Target, a DUF4252 domain-containing protein from Hanstruepera neustonica: MGIMNRFFKVLICLFFVTNSYLSLGQNEISFEINRNVFKDLGEFLITEDGAMLKTMIVPGDFQNLINEAKGDKSFGENVEMGFIEGTKIFFIQEVEQKNEEVVFTLLIMKKAGENQIINLMAFMPNDKKENYYQMIVEAAKSAKIIEE

Starting binder: LSEEDRERASRPIDIAKPHFDDAVSDFSAEEYRDLLDLIDEADEAAGDDPRGEVGRMQRRAAREILERRLAALQ

Co-folded model of the target and the binder:
Amino acid sequence: MGIMNRFFKVLICLFFVTNSYLSLGQNEISFEINRNVFKDLGEFLITEDGAMLKTMIVPGDFQNLINEAKGDKSFGENVEMGFIEGTKIFFIQEVEQKNEEVVFTLLIMKKAGENQIINLMAFMPNDKKENYYQMIVEAAKSAKIIEE
Amino acid sequence: LSEEDRERASRPIDIAKPHFDDAVSDFSAEEYRDLLDLIDEADEAAGDDPRGEVGRMQRRAAREILERRLAALQ
């Protein structure tokens, strides 16, 4: 097992232990996605075959966070990162075997303001990523913070 | 939540659990307690809202992992 990236550790922890109803929750982000495929169950959008999508607003400087991710040498060769083609939206993705499952993890960061980042994070069986990857990318492109 | 929706949610939670377990595998007892406190705060904030049920399922899975690891340190 490789050493897990500290940046990834923090985001995975936030994904699991926070509540989207708090000031970091989904109620503050709009995005376009096929809701017949991604069923909205409140804090998460979930598909029938095991994909999960959660969104949150993360404070921070977009460029600094990208620089931290790019400079972290603990990422293994199964991690890929970059900008989504034709956009300023940054992705980090990983394929990893956990127990008997091969899991695809996708993290997307979009600058939403001076100290605001829209984060989309998804987990799914790796053999399902071709079904959902582009839908999540389009959701990220359409994502914006709702002013209340 | 319908029983169908709960069953639908259980698979992606199960898929994500090993990532969480690995992420916290080298945390201290104090860090485990801090995360358990955050889970309690998030569950309290969600209250009885039916829209929070899947989140409570996921936080229950996280709590189980954290409690097991904390117990192993003590």
């Amino acid at each position: 097992m490789g050493i897990m990236n500290r940046f990834f550790k923090v985001l995975i922890c936030l994904f699991f232990v926070t509540n989207s109803y708090l000031s970091l929750g989904q109620n503050e982000i709009s995005f376009e996605i096929n809701r017949n495929v991604f069923k909205d169950l409140g804090e998460f959008l979930i598909t029938e075959d095991g994909a999960m999508l959660k969104t949150m607003i993360v404070p921070g400087d977009f460029q600094n966070l990208i620089n931290e991710a790019k400079g972290d040498k603990s990422f293994g060769e199964n991690v890929e990162m970059g900008f989504i083609e034709g956009t300023k939206i940054f992705f980090i993705q990983e394929v990893e075997q956990k127990n008997e499952e091969v899991v695809f993890t996708l993290l997307i960061m979009k600058k939403a303001g001076e100290n605001q980042i829209i984060n989309l994070m998804a987990f799914m069986p790796n053999d399902k990523k071709e079904n959902y990857y582009q839908m999540i990318v389009e959701a990220a492109k359409s994502a914006k913070i709702i002013e209340e | 939540l319908s029983e169908e929706d709960r069953e639908r949610a259980s698979r992606p939670i199960d898929i994500a659990k090993p990532h969480f377990d690995d992420a916290v595998s080298d945390f201290s007892a104090e860090e485990y307690r801090d995360l358990l406190d955050l889970i309690d705060e998030a569950d309290e904030a969600a209250g009885d809202d039916p829209r929070g049920e899947v989140g409570r399922m996921q936080r229950r899975a996280a709590r189980e992992i954290l409690e097991r690891r904390l117990a192993a340190l003590q």

All structures and binding outcomes reported here are computed predictions, with no experimental measurements behind them.

## Round 1: Val54Ile

When Val54Ile was modeled, the complex with the target was essentially unaffected. In binder helix 3, valine lay against target Leu41 and Phe44, whereas isoleucine retained only Phe44. Both side chains are branched and nonpolar, and the extra carbon apparently added nothing useful. The starting design remained the parent.

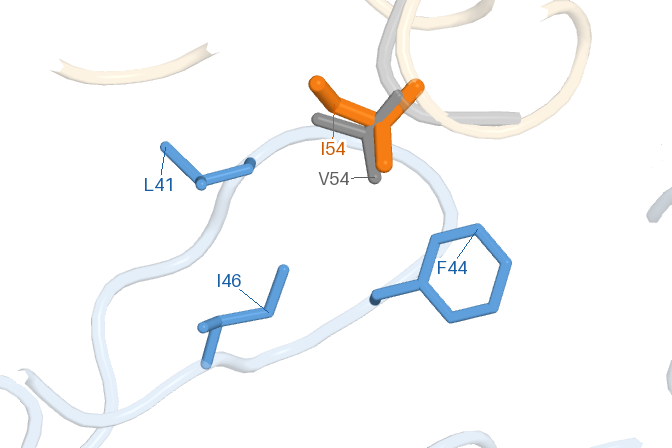
Val54Ile near target Leu41, Phe44 and Ile46, with the old side chain in gray, the new one in orange and target residues in blue. The close-ups each come from a single predicted structure, whose polar contacts are dashed; the text follows the consensus of the predictions, so the two can differ.

## Round 2: Pro12Ala

Given Pro12Ala, the variant was expected to surpass the parent in binding the target. Alanine, in helix 1, kept proline's contacts with target Ile46, Gly50 and Met52. Nearby, binder Arg8 and Arg11 gained hydrogen bonds to the backbone of target Ile46 and Glu48, respectively, while Arg11 lost its salt bridge to target Glu101. Proline lacks the amide hydrogen needed for regular helical bonding, so its removal may have let the helix settle better against the target. The variant became the parent.

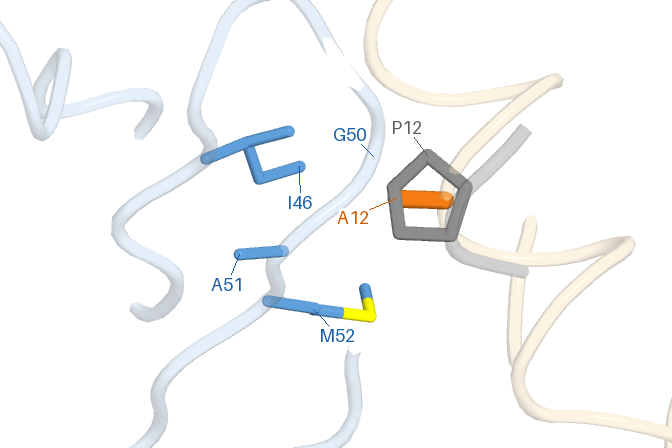
Pro12Ala beside target Ile46, Gly50, Ala51 and Met52.

## Round 3: Asp22Ser

After Asp22Ser, the binder was predicted to bind as before. The helix 1 aspartate formed a salt bridge with target Lys98 but also sat near the negative charge of target Glu96. Serine gave up the bridge, still touched Lys98 and hydrogen-bonded to Glu96. The lost attraction and relieved repulsion may have canceled out, and Asp22 was kept.

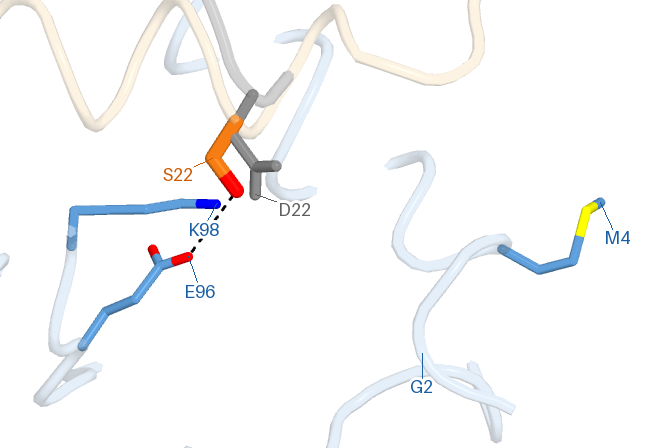
Asp22Ser with target Met4, Glu96 and Lys98.

## Round 4: Ala9Gln

Modeling Ala9Gln destabilized the complex. Alanine in helix 1 only grazed target Ile46, while glutamine pressed against it. Binder Arg8 lost its hydrogen bond to the Ile46 backbone and moved near the like-charged target Lys39. A longer, polar side chain against this hydrophobic surface may have disturbed the seating of the helix. The substitution was dropped.

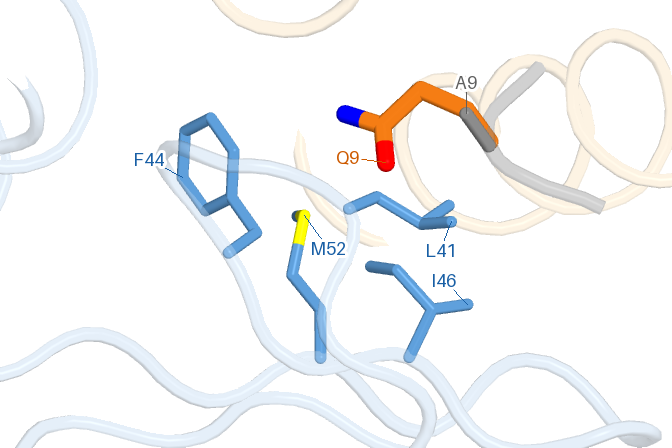
Ala9Gln near target Leu41, Phe44, Ile46 and Met52.

## Round 5: Phe20Tyr

With Phe20Tyr, the variant was expected to fall short of the parent in binding. Phenylalanine in helix 1 rested on target Ile12, Cys13, Phe16 and Val17, of which tyrosine kept Cys13 and Phe16. Binder Ala23 also lost contact with target Ile12. The added hydroxyl was probably hard to accommodate on this largely nonpolar target helix. Phe20 was retained.

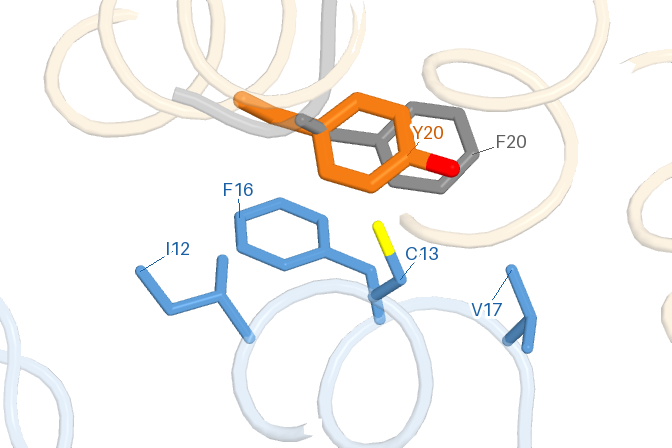
Phe20Tyr against target Ile12, Cys13, Phe16 and Val17.

## Round 6: Gln58Leu

After Gln58Leu, the binder was predicted to bind more tightly. Glutamine in helix 3 lay among target Phe15, Phe16, Phe44 and Met52, and leucine kept the aromatic contacts without reaching Met52. The gain therefore seemed to come from better-matched chemistry: an amide sheds water at a cost that these rings can hardly repay, whereas burying leucine is favorable. This variant, carrying Ala12 and Leu58, became the parent.

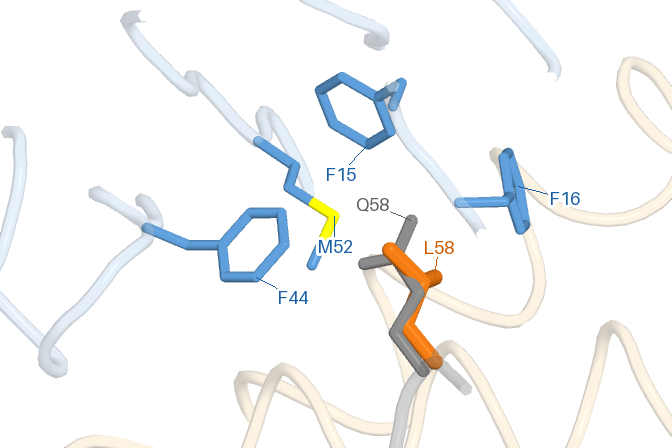
Gln58Leu among target Phe15, Phe16, Phe44 and Met52.

## Round 7: Ala45Gln

When Ala45Gln was modeled, the stability of the complex changed little. Alanine in helix 2 made only glancing contact with target Leu22, and glutamine merely brushed Asn19 and Leu22 of the same target loop. The position appeared too peripheral for the longer side chain to matter, and the parent was unchanged.

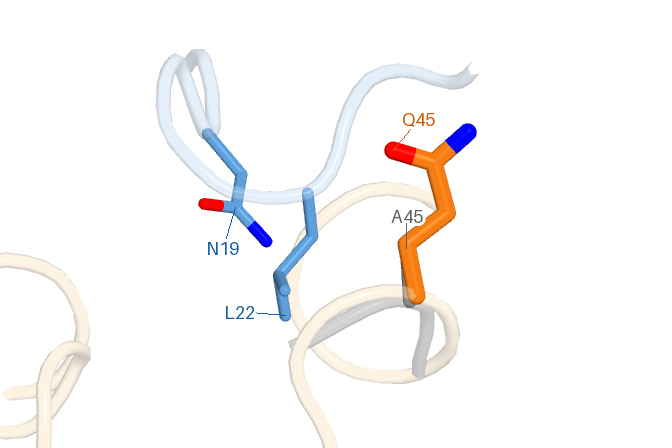
Ala45Gln near target Asn19 and Leu22.

## Round 8: Phe20Met

Given Phe20Met, the variant was expected to roughly equal the parent in binding. Methionine kept the helix 1 contacts with target Cys13 and Phe16 but lost Val17. Tyrosine had lost Val17 too, so that contact alone could not explain its predicted penalty. The comparison suggested that nonpolar character mattered more here than an aromatic ring. Phe20 stayed in place.

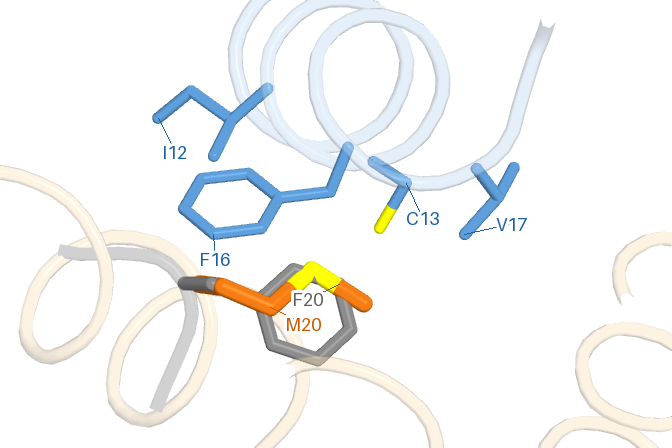
Phe20Met against target Ile12, Cys13, Phe16 and Val17.

## Round 9: Phe27Trp

Following Phe27Trp, the binder was predicted to bind about as well as before. In the loop after helix 1, either ring touched target Cys13. Binder Leu35 shifted from target Cys13 to Val17, and binder Asp26 lost its salt bridge to target Lys9. The larger ring seemed to fit through local rearrangement without net benefit, and it was not adopted.

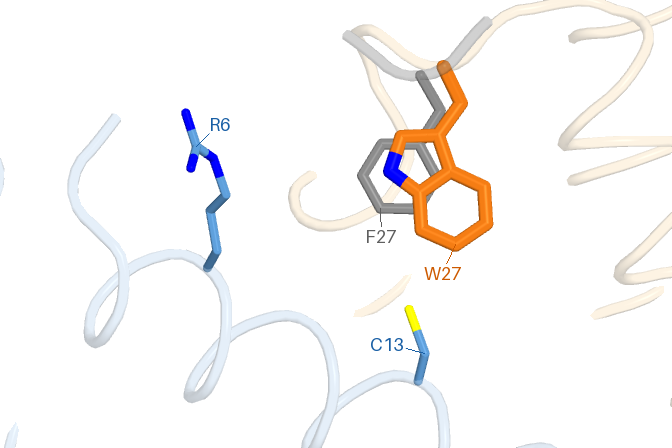
Phe27Trp with target Arg6 and Cys13.

## Round 10: Leu35Met

Modeling Leu35Met left the complex about as stable as the parent's. Methionine in helix 2 preserved leucine's contact with target Cys13. Binder Phe27 lost its own contact with Cys13, while binder His19 gained one with target Ile12. These similarly sized hydrophobic side chains appeared interchangeable, and Leu35 was kept.

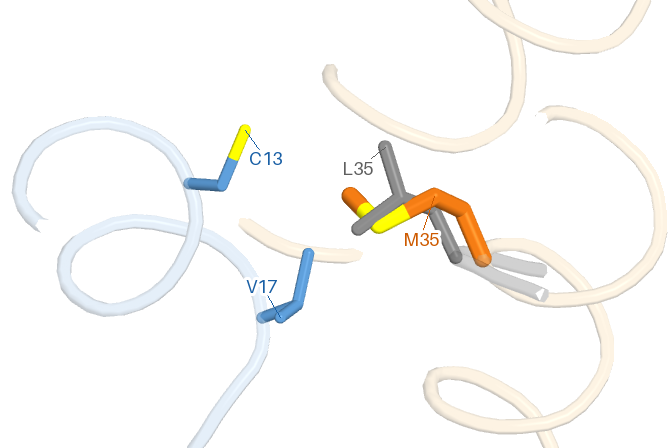
Leu35Met near target Cys13 and Val17.

## Round 11: Ala62Arg

Given Ala62Arg, the variant was expected to fall far short of the parent in binding. Alanine in helix 3 sat directly against target Phe16. The variant could not be placed reliably on the target, so its contacts were unknown. A long, charged side chain probably found neither room nor a countercharge in this hydrophobic region. The substitution was discarded.

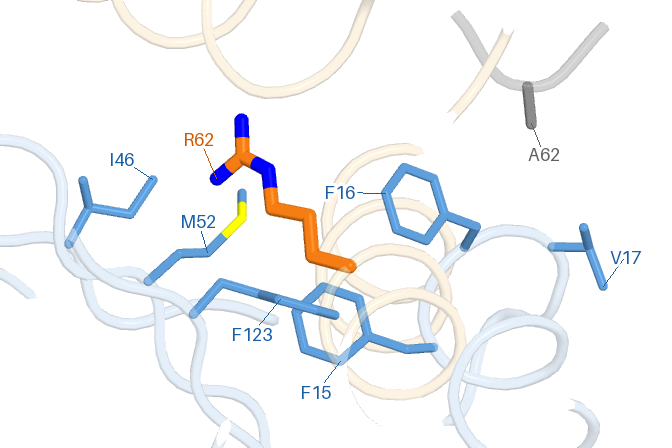
Ala62Arg, with the variant laid onto the parent's pose, among target Phe15, Phe16, Val17, Ile46, Met52 and Phe123.

## Round 12: Ala12Val

After Ala12Val, the binder was predicted to bind much more loosely. Valine in helix 1 still touched target Gly50 and Met52 but no longer Ile46. Binder Arg8 and Arg11 lost their hydrogen bonds to the target backbone, and a new salt bridge between binder Arg59 and target Glu43 did not make up the deficit. Valine branches close to its backbone and may have wedged the helix away from the target strand. Proline, whose ring folds back onto its own backbone, had been better tolerated in the starting design. Ala12 was retained.

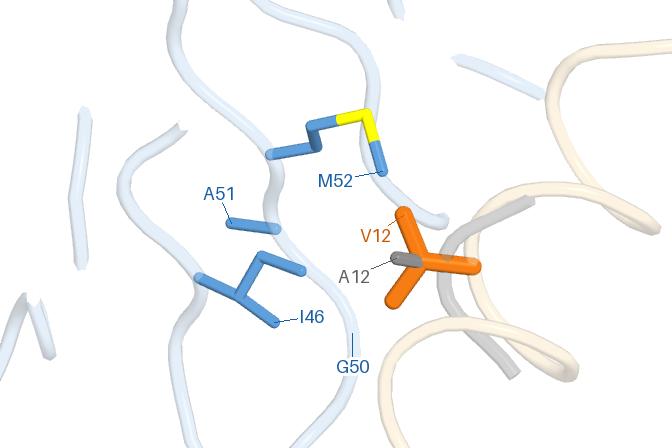
Ala12Val beside target Ile46, Gly50, Ala51 and Met52.

## Round 13: Phe20Tyr

When Phe20Tyr was modeled in the parent that now carried Leu58, the complex was again destabilized. Tyrosine kept target Cys13 and Phe16 and lost Val17. New hydrogen bonds elsewhere, from binder His19 to target Glu96 and from binder Arg59 to target Asn19, did not rescue it. The repeat supported the inference that a hydroxyl was unwelcome at this helix 1 position, and Phe20 stayed.

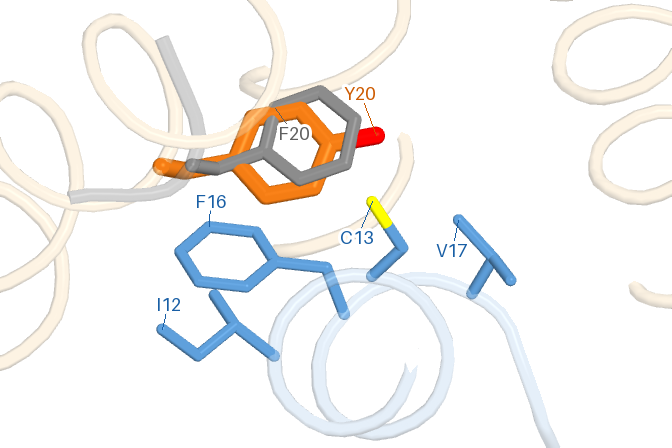
Phe20Tyr with target Ile12, Cys13, Phe16 and Val17.

## Round 14: Phe27Ile

With Phe27Ile, the variant was expected to bind about as well as the parent. Phenylalanine had reached target Cys13 from the binder loop, but isoleucine made no persistent contact with the target. Binder Asp26 also lost its salt bridge to target Lys9, and binder Leu35 its contact with Cys13. As with tryptophan, the result suggested that this edge contributed little. The parent was kept.

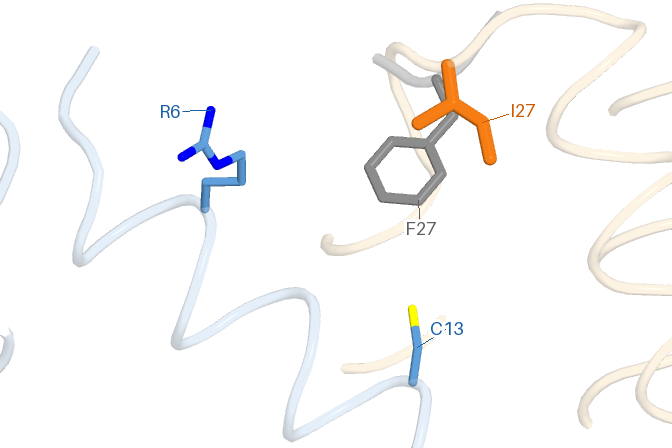
Phe27Ile near target Arg6 and Cys13.

## Round 15: Asp22Val

After Asp22Val, predicted binding stayed about the same. Valine in helix 1 stayed against target Lys98 but lost aspartate's salt bridge to it and the contact with target Met1. The repulsion from target Glu96 also disappeared. As with serine, removing the charge seemed to sacrifice about as much as it relieved, and the substitution was not carried forward.

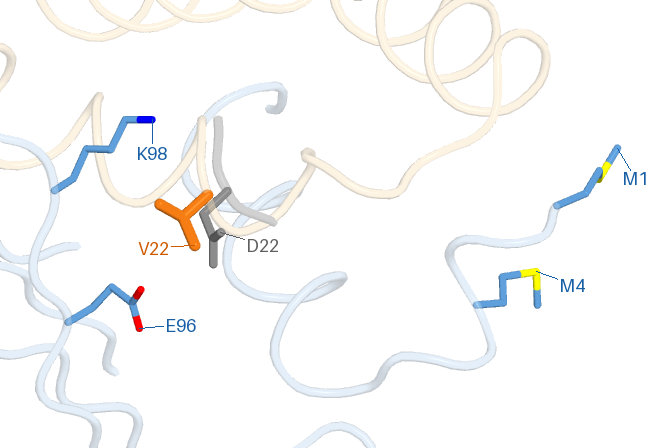
Asp22Val with target Met1, Met4, Glu96 and Lys98.

## Round 16: Asp22Asn

When Asp22Asn was modeled, the complex was largely unaffected. Asparagine, a neutral counterpart of aspartate, hydrogen-bonded to target Glu96 and touched Lys98 without a salt bridge. Charged, polar and nonpolar residues had now fared alike here, implying that the opposite charges on the target left little net preference. Asp22 remained.

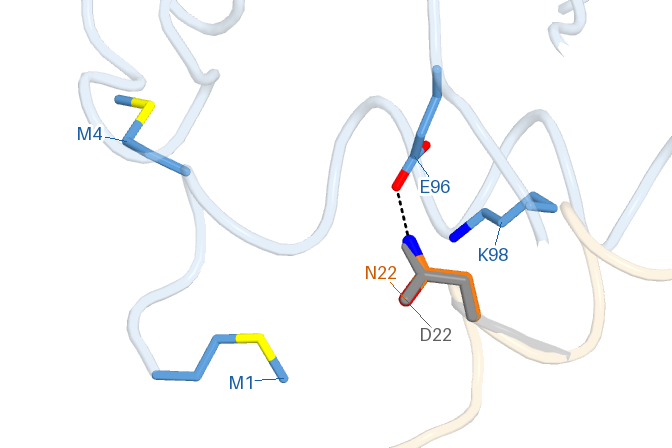
Asp22Asn with target Met1, Met4, Glu96 and Lys98.

## Round 17: His19Val

Given His19Val, the variant was expected to bind the target better than the parent. Histidine in helix 1 contacted target Val103 and Phe123 and hydrogen-bonded to Thr105. Valine gave up that bond, kept the nonpolar contacts and added target Ile12, while binder Ile13 gained contact with target Met52. A compact hydrophobic side chain probably suited this mostly nonpolar site better than a polar ring, even a hydrogen-bonded one. The variant became the parent.

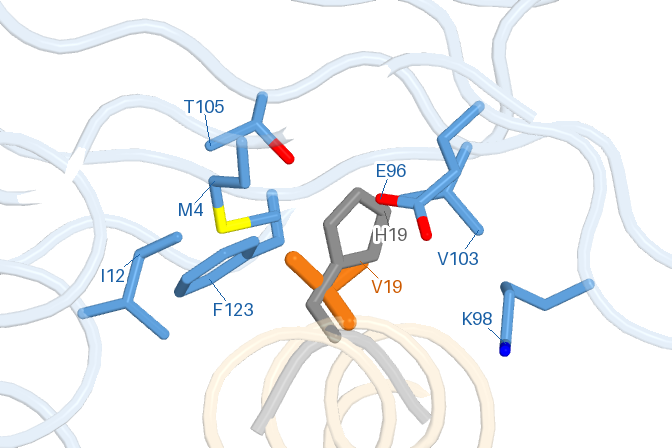
His19Val among target Ile12, Val103, Thr105 and Phe123.

## Round 18: Arg8Phe

After Arg8Phe, the binder was predicted to bind much as before. Arginine in helix 1 ran along target Lys39, Ile46, Thr47 and Glu48 and hydrogen-bonded to the Ile46 backbone. Phenylalanine touched only Glu48, and binder Val54 regained contact with target Leu41. The contacts did not explain why these losses cost so little. The result did suggest that the Arg8 hydrogen bond was dispensable and was unlikely by itself to account for the outcomes at positions 9 and 12. Arg8 was retained.

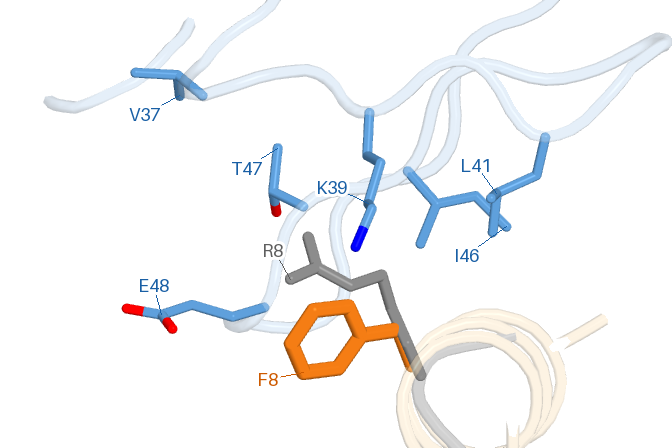
Arg8Phe near target Lys39, Ile46, Thr47 and Glu48.

## Final design and target preferences

The best design combined Pro12Ala, Gln58Leu and His19Val. It was predicted to bind far better than the starting design, with a confidently modeled interface.

Final binder: LSEEDRERASRAIDIAKPVFDDAVSDFSAEEYRDLLDLIDEADEAAGDDPRGEVGRMLRRAAREILERRLAALQ

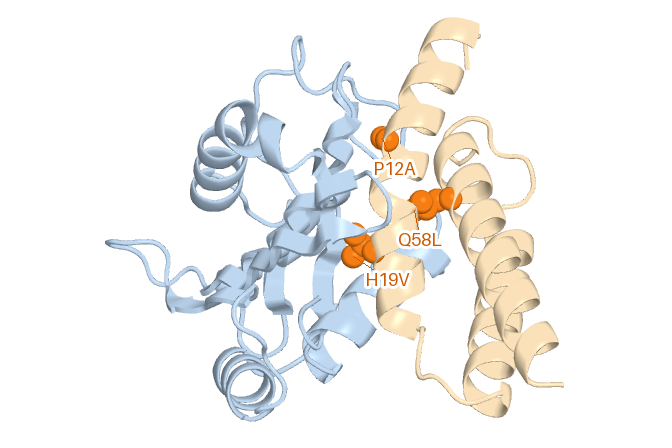
The whole final complex, with the target in pale blue, the binder in pale orange and side chains that differ from the start as orange spheres.

The predictions favored nonpolar side chains of suitable size across the center of the interface, where binder helices 1 and 3 met the target. Binder position 58 did better with leucine than glutamine among target Phe15, Phe16 and Phe44, and position 19 with valine than histidine against target Ile12, Val103 and Phe123. Position 20 accepted phenylalanine or methionine against target Cys13 and Phe16. Small residues were favored at the close approaches, with alanine at position 12 facing target Gly50 and Met52, at 62 facing Phe16, and at 9 beside Ile46. Binder Ile15 and Ala16 extended the hydrophobic surface toward target Val103 and Phe123, although neither was varied.

Binder positions 8, 22, 27, 35, 45 and 54 tolerated the replacements tried, and the salt bridges to target Lys9 and Lys98 appeared expendable. What the predictions disfavored was added bulk or polarity in close-fitting, nonpolar sites: glutamine at binder position 9, tyrosine at 20 and, most strongly, valine at 12 and arginine at 62.